# Nanobody substitutions against a Streptomyces peptidase inhibitor family I36 protein

The starting design is a nanobody (VHH) that rests mainly on its CDR3 loop against a peptidase inhibitor family I36 protein from Streptomyces. All structures and binding effects described here are computed, not measured.

Target sequence: MRVQLATLGSAAALVLALGTASAQPASAAPAAGWDRCPNGYFCIFDGVDGNGTIAWFRSGSPDLRGQSMDNRTSSYWNRNGDQWALYDGYNYGSGCFTVHSGARANLPSRFPSLDNVFSSLQKGGCG

Starting nanobody: QVQLVETGGGLVQAGGSLRLSCVASGGTDSIYAIGWFRQAPGKERDFVAGIEWSDGSTYYQDSVKGRFTISRDNAKNTVYLQMNSLKPEDTAVYYCKADVYVDRRYYRFGYVWGRGTLVTVSS

Computed backbone of the complex, before any changes:
Amino acid sequence: MRVQLATLGSAAALVLALGTASAQPASAAPAAGWDRCPNGYFCIFDGVDGNGTIAWFRSGSPDLRGQSMDNRTSSYWNRNGDQWALYDGYNYGSGCFTVHSGARANLPSRFPSLDNVFSSLQKGGCG
Amino acid sequence: QVQLVETGGGLVQAGGSLRLSCVASGGTDSIYAIGWFRQAPGKERDFVAGIEWSDGSTYYQDSVKGRFTISRDNAKNTVYLQMNSLKPEDTAVYYCKADVYVDRRYYRFGYVWGRGTLVTVSS
Repeated sequence: MRVQLATLGSAAALVLALGTASAQPASAAPAAGWDRCPNGYFCIFDGVDGNGTIAWFRSGSPDLRGQSMDNRTSSYWNRNGDQWALYDGYNYGSGCFTVHSGARANLPSRFPSLDNVFSSLQKGGCG
Repeated sequence: QVQLVETGGGLVQAGGSLRLSCVASGGTDSIYAIGWFRQAPGKERDFVAGIEWSDGSTYYQDSVKGRFTISRDNAKNTVYLQMNSLKPEDTAVYYCKADVYVDRRYYRFGYVWGRGTLVTVSS
């Protein structure tokens, strides 16, 4: 077992590790991106393919600065049973974009003008 | 402008099936997505199923997965909701909604609702 502070890395996660730097099977690590999203939640990520900083919600946030995700969303996965509304402005203001139950996307490729623009979100679709 | 008309509602026994139709007309080139919603007495309107116009991607609320199927007939500008294994809890007025582009570049939409069609599932 390895325990050390993973402050050397580029990753946003702090990892305590002791021991050797021996690799675990390297091919297993990339699959964890999207799967960090818990079932029953709406998830946002600051990287594509479910990578980077994650935040998840059951009801919403009027201000994504509270989750350190303001203007940082680049992918999402709605594992919640309802539609969700994502807003350009704080407090459910400005433009509104609906994410259907089960929907998952990378914003830069699918909806490029929506990459890094959301500042609030809540359960329940737009309109 | 886009107009939506729902048909196919009615009375059906529990365990039965029903197919709803949503016929879109006027400005249908501007449709991004069509969805079905339902409102039971005393409850808020809930999402049921949706289909994106461009690639046919479909979405379902968890409570209807495996029982309901949304589909589209491009030639008729019609979206169907096939409802199987119906339960008394499915009793509601079913509404069709279109998300219609107002600005494609920025993914901004207006919303158009149909008048609704009543589905009653008796036990």

Numbering runs sequentially along each chain. In CDR3, the binder's Tyr107 lies against a hydrophobic patch around target Phe97, Phe111 and Leu114, and its Arg108 pairs with target Asp88. The binder's Lys97 and Tyr111 meet the target's C-terminal end. From CDR2, Glu52 reaches target Arg110 and Tyr59 covers target His100, while framework Phe37 and Phe47 touch target Gln83. Every substitution is in the binder.

## Round 1

Changing tyrosine 106 to phenylalanine, tyrosine 107 to glycine and arginine 108 to alanine gives a far poorer predicted binder, with no reliable pose. The original CDR3 residues touch target Ser113, the hydrophobic patch and Asp88, respectively. The damage cannot be assigned to any one change.

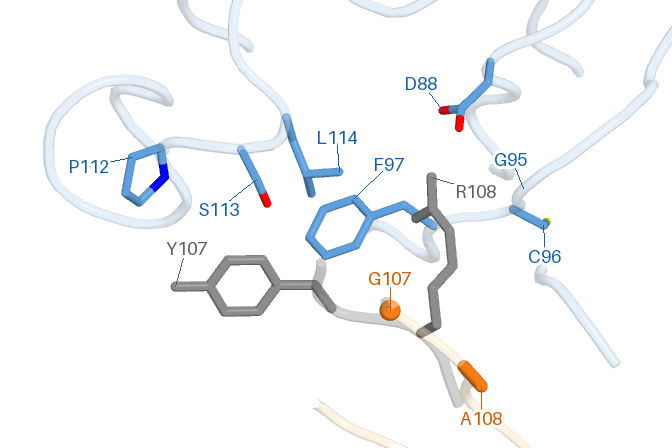
Tyrosine 107 to glycine and arginine 108 to alanine, overlaid on the earlier pose near target Asp88, Phe97 and Leu114, with old side chains gray, new ones orange and target residues blue. Dashes in these pictures mark polar contacts in a single prediction; the text counts only contacts that most of the models share.

## Round 2

Tyrosine 107 to phenylalanine, alone, is predicted to be very harmful, and the docking becomes uncertain. The ring remains, but the hydroxyl that hydrogen-bonds to the backbone of target Arg110 is gone. That bond may help position CDR3 in the starting design.

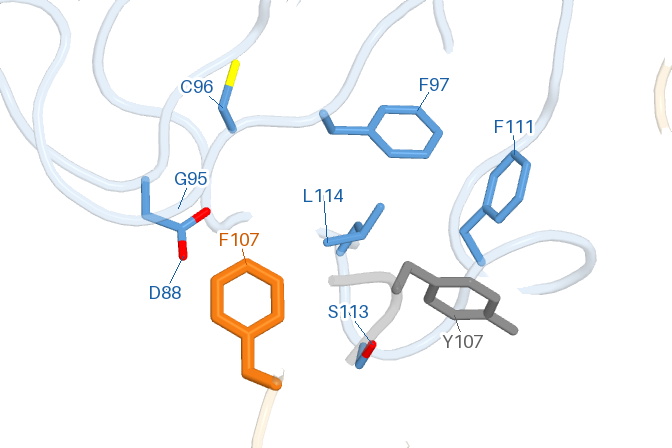
Tyrosine 107 to phenylalanine, overlaid on the earlier pose beside target Phe97, Phe111 and Leu114.

## Round 3

With lysine 97 to glycine, the nanobody is a much poorer predicted binder and has no dependable placement. Lysine hydrogen-bonds to the backbone of target Cys126. Glycine cannot reach it and may also loosen the base of CDR3.

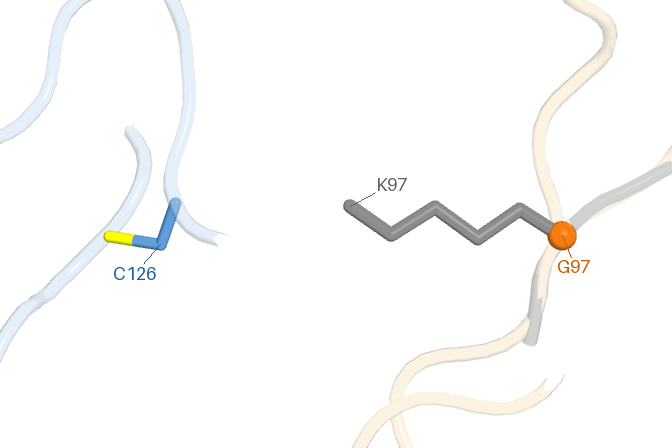
Lysine 97 to glycine, overlaid on the earlier pose near target Cys126.

## Round 4

Glutamate 52 to glutamine, tyrosine 59 to glutamine and tyrosine 107 to phenylalanine are together predicted to be very harmful, leaving the pose unresolved. They remove the charge facing target Arg110, the ring over target His100 and the CDR3 hydroxyl. The last change is damaging alone, so little is learned about the glutamines.

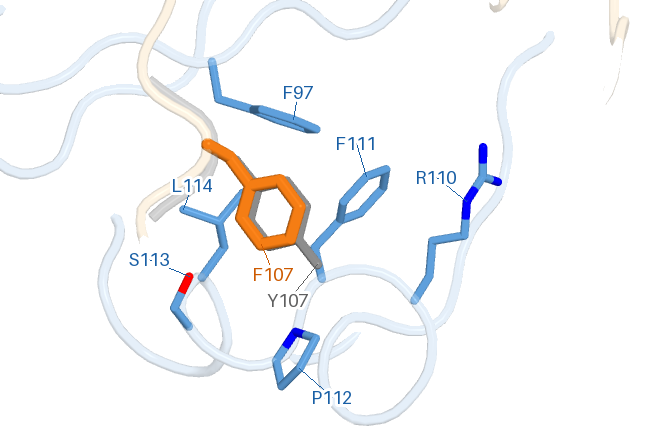
Tyrosine 107 to phenylalanine, overlaid on the earlier pose near target Phe97, Arg110 and Phe111.

## Round 5

Tyrosine 59 to tryptophan is predicted to be harmless, though no improvement. The larger CDR2 ring still covers target His100 and Ala103 and spreads onto Ser101 and Gly102, apparently to no advantage. The starting design remains the running best.

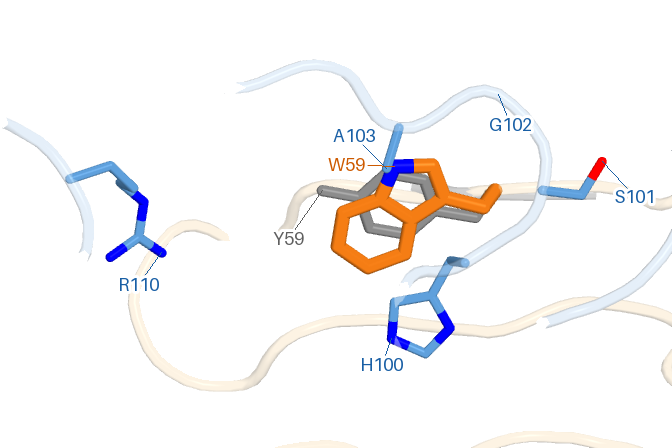
Tyrosine 59 to tryptophan beside target His100, Ser101, Gly102 and Ala103.

## Round 6

Glycine 50 to valine makes a far better predicted binder. Glycine has no lasting contact from this CDR2 position, whereas valine packs against target His100, probably filling a gap. The gain comes despite binder Asp46 now lying near the similarly charged target Asp82. This variant becomes the running best.

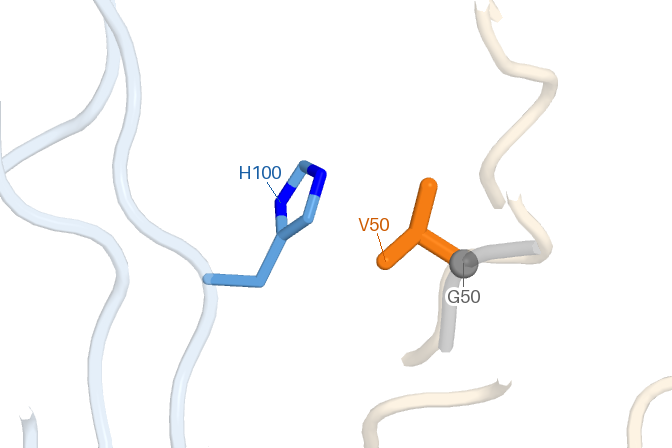
Glycine 50 to valine next to target His100.

## Round 7

Tyrosine 59 to methionine is predicted to be harmful and is not kept. Methionine still reaches target His100 and Ala103, trading Gly102 for Ser101. In CDR3, Tyr107 loses target Phe97, while Phe109 gains it and Tyr111 bonds to the backbone of target Cys96. Since tryptophan is tolerated, a flat ring may suit position 59 better than a flexible chain.

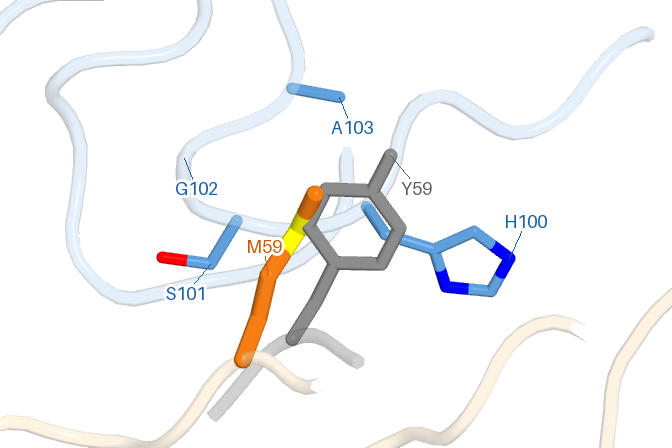
Tyrosine 59 to methionine beside target His100 through Ala103.

## Round 8

A poorer predicted binder results from arginine 104 to tyrosine. Neither side chain holds a contact from this CDR3 position, but the pose moves. Binder Tyr32 gains target Phe97, Thr98 and Phe111, while binder Tyr59 leaves His100 and Ala103. The effect is presumably indirect.

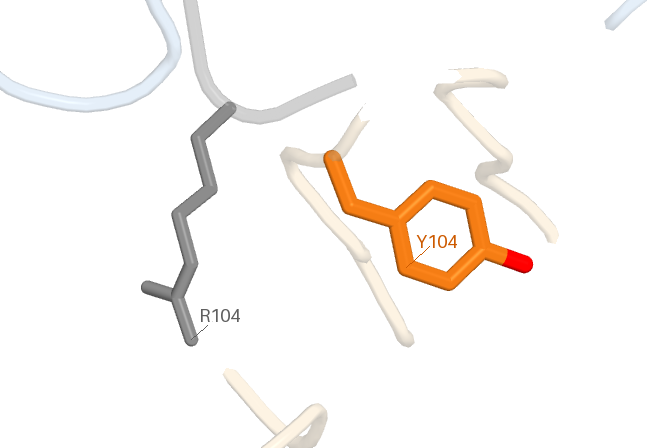
Arginine 104 to tyrosine, with the old binder overlaid on the new pose and no target residue close enough to draw.

## Round 9

Tyrosine 107 to threonine is predicted to be strongly harmful, and no trustworthy pose emerges. Threonine has a hydroxyl but is probably too short to span target Phe97, Phe111 and Leu114 as tyrosine does.

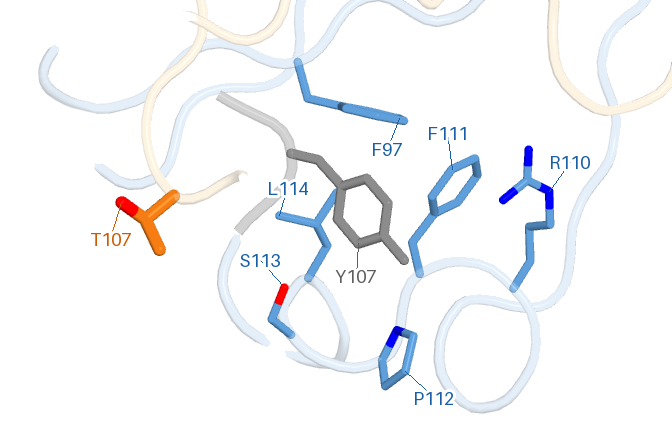
Tyrosine 107 to threonine, overlaid on the earlier pose near target Phe97, Phe111 and Leu114.

## Round 10

Combining valine 50 to threonine, tyrosine 59 to histidine and tyrosine 106 to asparagine yields a far poorer predicted binder with no settled pose. More polar side chains replace those packing around target His100 and on Ser113. Lost hydrophobic contact is a plausible cause, but the individual effects are unknown.

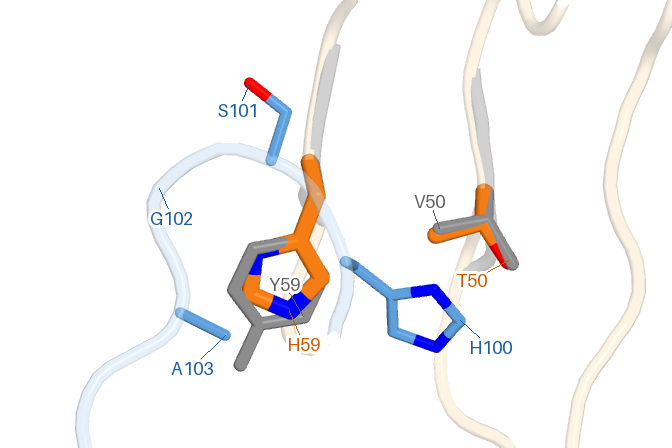
Valine 50 to threonine and tyrosine 59 to histidine, overlaid on the earlier pose near target His100 and Ala103.

## Round 11

Arginine 108 to tyrosine, glycine 110 to arginine and tyrosine 111 to aspartate are jointly predicted to be helpful. Tyr108 replaces the salt bridge to target Asp88 with a hydrogen bond, keeps Gly95 and adds packing on Cys96 and Leu114. The binder's new Arg110 only grazes target Gly127. Asp111 hydrogen-bonds to that residue's backbone, where tyrosine simply packed.

Elsewhere, binder Lys97 bonds to target Gln83, binder Asp55 pairs with target Arg110, and binder Asp46 moves away from target Asp82. The credit belongs to the set, which enters the running best.

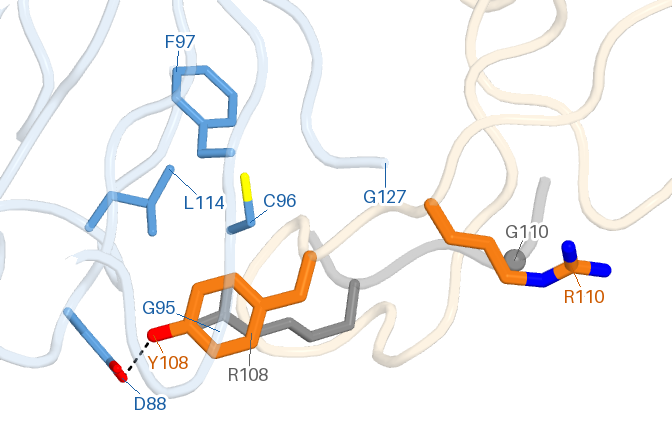
Arginine 108 to tyrosine and glycine 110 to arginine, near target Asp88, Cys96, Leu114 and Gly127.

## Round 12

On this new background, arginine 104 to tyrosine is again predicted to be harmful. Neither residue engages the target, though binder Tyr106 loses target Ser113. The contacts do not fully explain the decline.

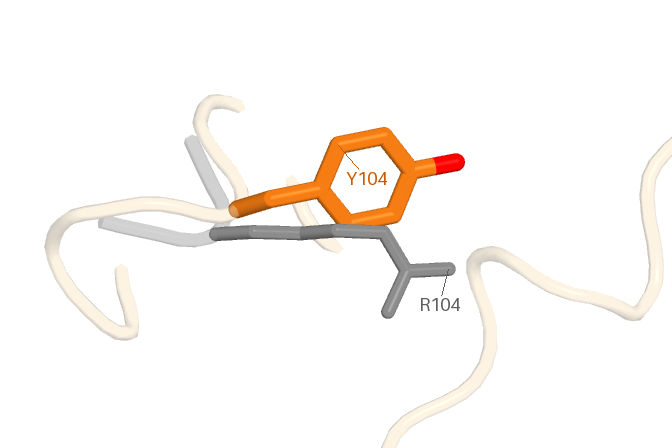
Arginine 104 to tyrosine, with no target residue close enough to draw.

## Round 13

Tyrosine 108 to valine leaves a much poorer predicted binder. Valine merely brushes target Cys96, giving up the hydrogen bond to Asp88 and the packing on Gly95 and Leu114. The position seems to need length and a polar tip, which both tyrosine and arginine offer.

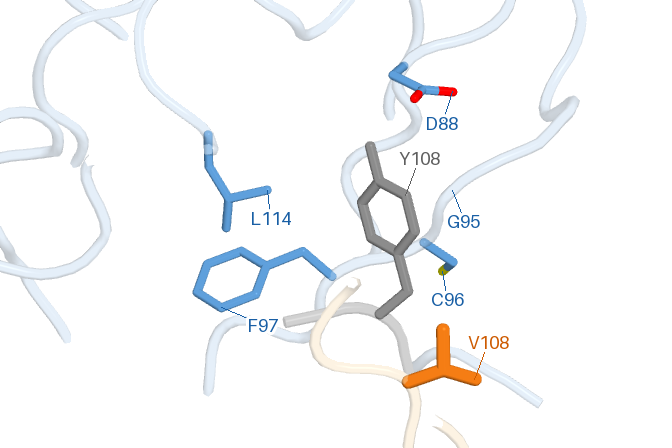
Tyrosine 108 to valine near target Asp88, Gly95, Cys96 and Leu114.

## Round 14

Tyrosine 106 to arginine produces a better predicted binder. Packing on target Ser113 gives way to a salt bridge with Asp88, which thus regains a positive partner alongside binder Tyr108. This apparently outweighs losing the salt bridges from binder Glu52 and Asp55 to target Arg110. Arg106 joins the running best.

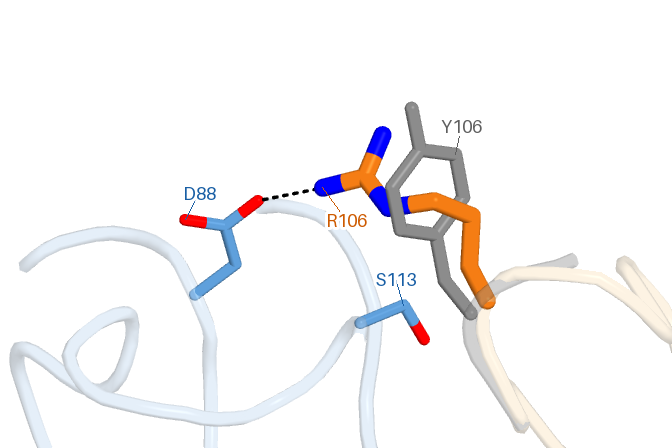
Tyrosine 106 to arginine near target Asp88 and Ser113.

## Round 15

Tyrosine 107 to alanine is predicted to be harmful. Alanine still touches target Phe111 and Leu114 but misses Phe97, and the return of binder Glu52's salt bridge does not compensate. The penalty is milder than for earlier replacements here, perhaps because the remodelled CDR3 has other supports.

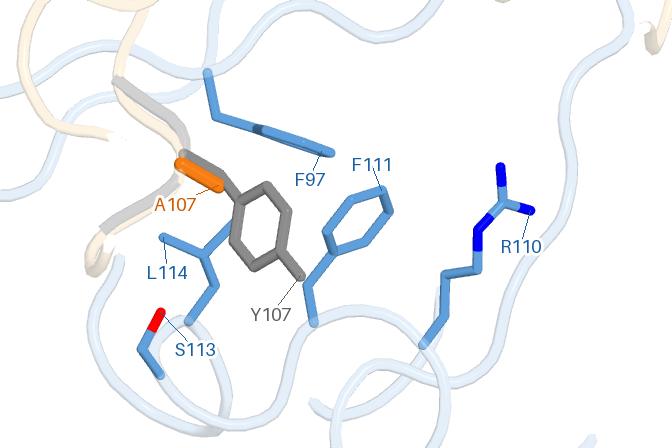
Tyrosine 107 to alanine beside target Phe97, Phe111 and Leu114.

## Round 16

With aspartate 111 to histidine, the design is a far poorer predicted binder. Histidine packs on target Cys126 and Gly127 but loses the hydrogen bonds to Gly127. The disruption seems to spread, as binder Ser54, Lys97 and Asp99 lose their bonds to target Arg110, Gln83 and His100, respectively.

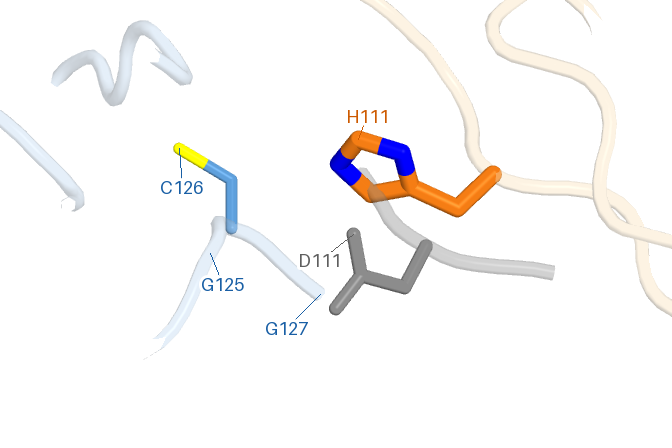
Aspartate 111 to histidine beside target Gly125, Cys126 and Gly127.

## Round 17

Reverting valine 50 to glycine is predicted to be harmful. The position loses target His100, and binder Ser54 loses its bond to target Arg110. Binder Tyr59 moves back onto His100 but seems unable to stand in for valine.

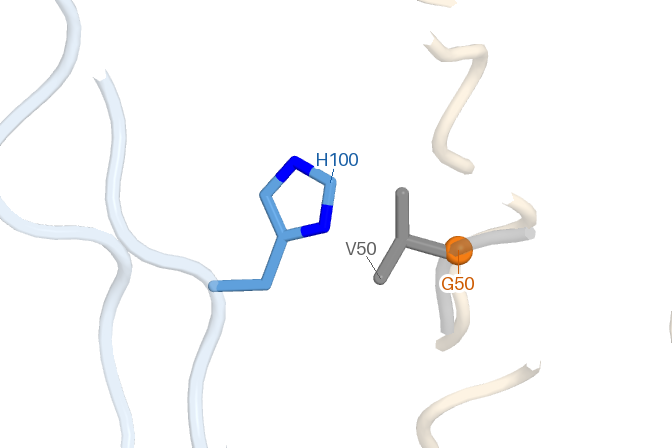
Valine 50 to glycine next to target His100.

## Round 18

Aspartate 111 to methionine is predicted to be very harmful. Methionine rests on target Cys126 without aspartate's hydrogen bonds to Gly127, and binder Ser54 again loses target Arg110. As with histidine, packing appears to be a poor replacement for these polar contacts.

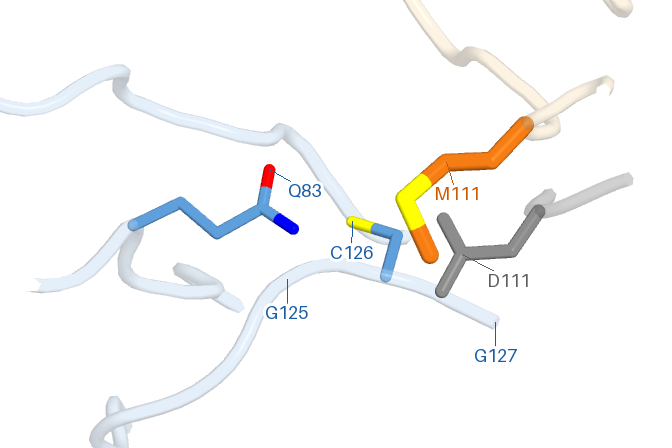
Aspartate 111 to methionine near target Gln83, Cys126 and Gly127.

## The final design and what the target favors

The overall best comes from round 14 and carries Val50, Arg106, Tyr108, Arg110 and Asp111 as its substitutions. It is a far better predicted binder than the start, with a confidently modelled interface.

Final nanobody: QVQLVETGGGLVQAGGSLRLSCVASGGTDSIYAIGWFRQAPGKERDFVAVIEWSDGSTYYQDSVKGRFTISRDNAKNTVYLQMNSLKPEDTAVYYCKADVYVDRRRYYFRDVWGRGTLVTVSS

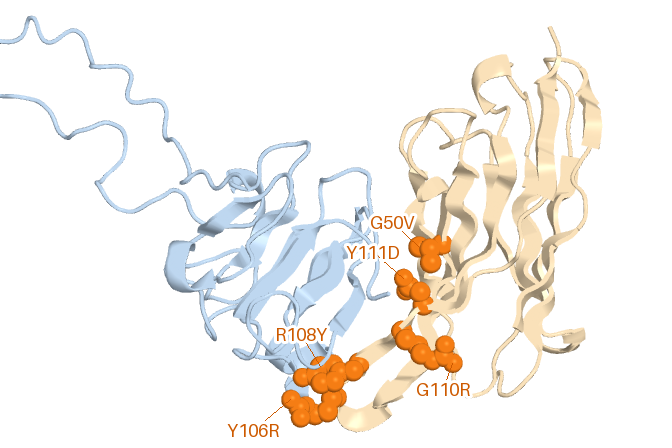
The final complex, with the target pale blue, the binder pale orange and side chains that differ from the start as orange spheres.

The predictions favor a CDR3 that combines aromatic packing with well-placed polar groups. Binder position 107 prefers tyrosine against target Phe97, Phe111 and Leu114. Target Asp88 is best served by arginine at binder position 106 together with tyrosine at 108, while aspartate at binder position 111 holds the backbone of target Gly127. In CDR2, the predictions favor valine at 50 against target His100 and a large aromatic ring at 59.

They argue against shortening binder residues 97, 107 or 108, removing Tyr107's hydroxyl, and putting histidine or methionine at 111. Binder Arg104 is also better kept than changed to tyrosine, even though it makes no lasting contact with the target.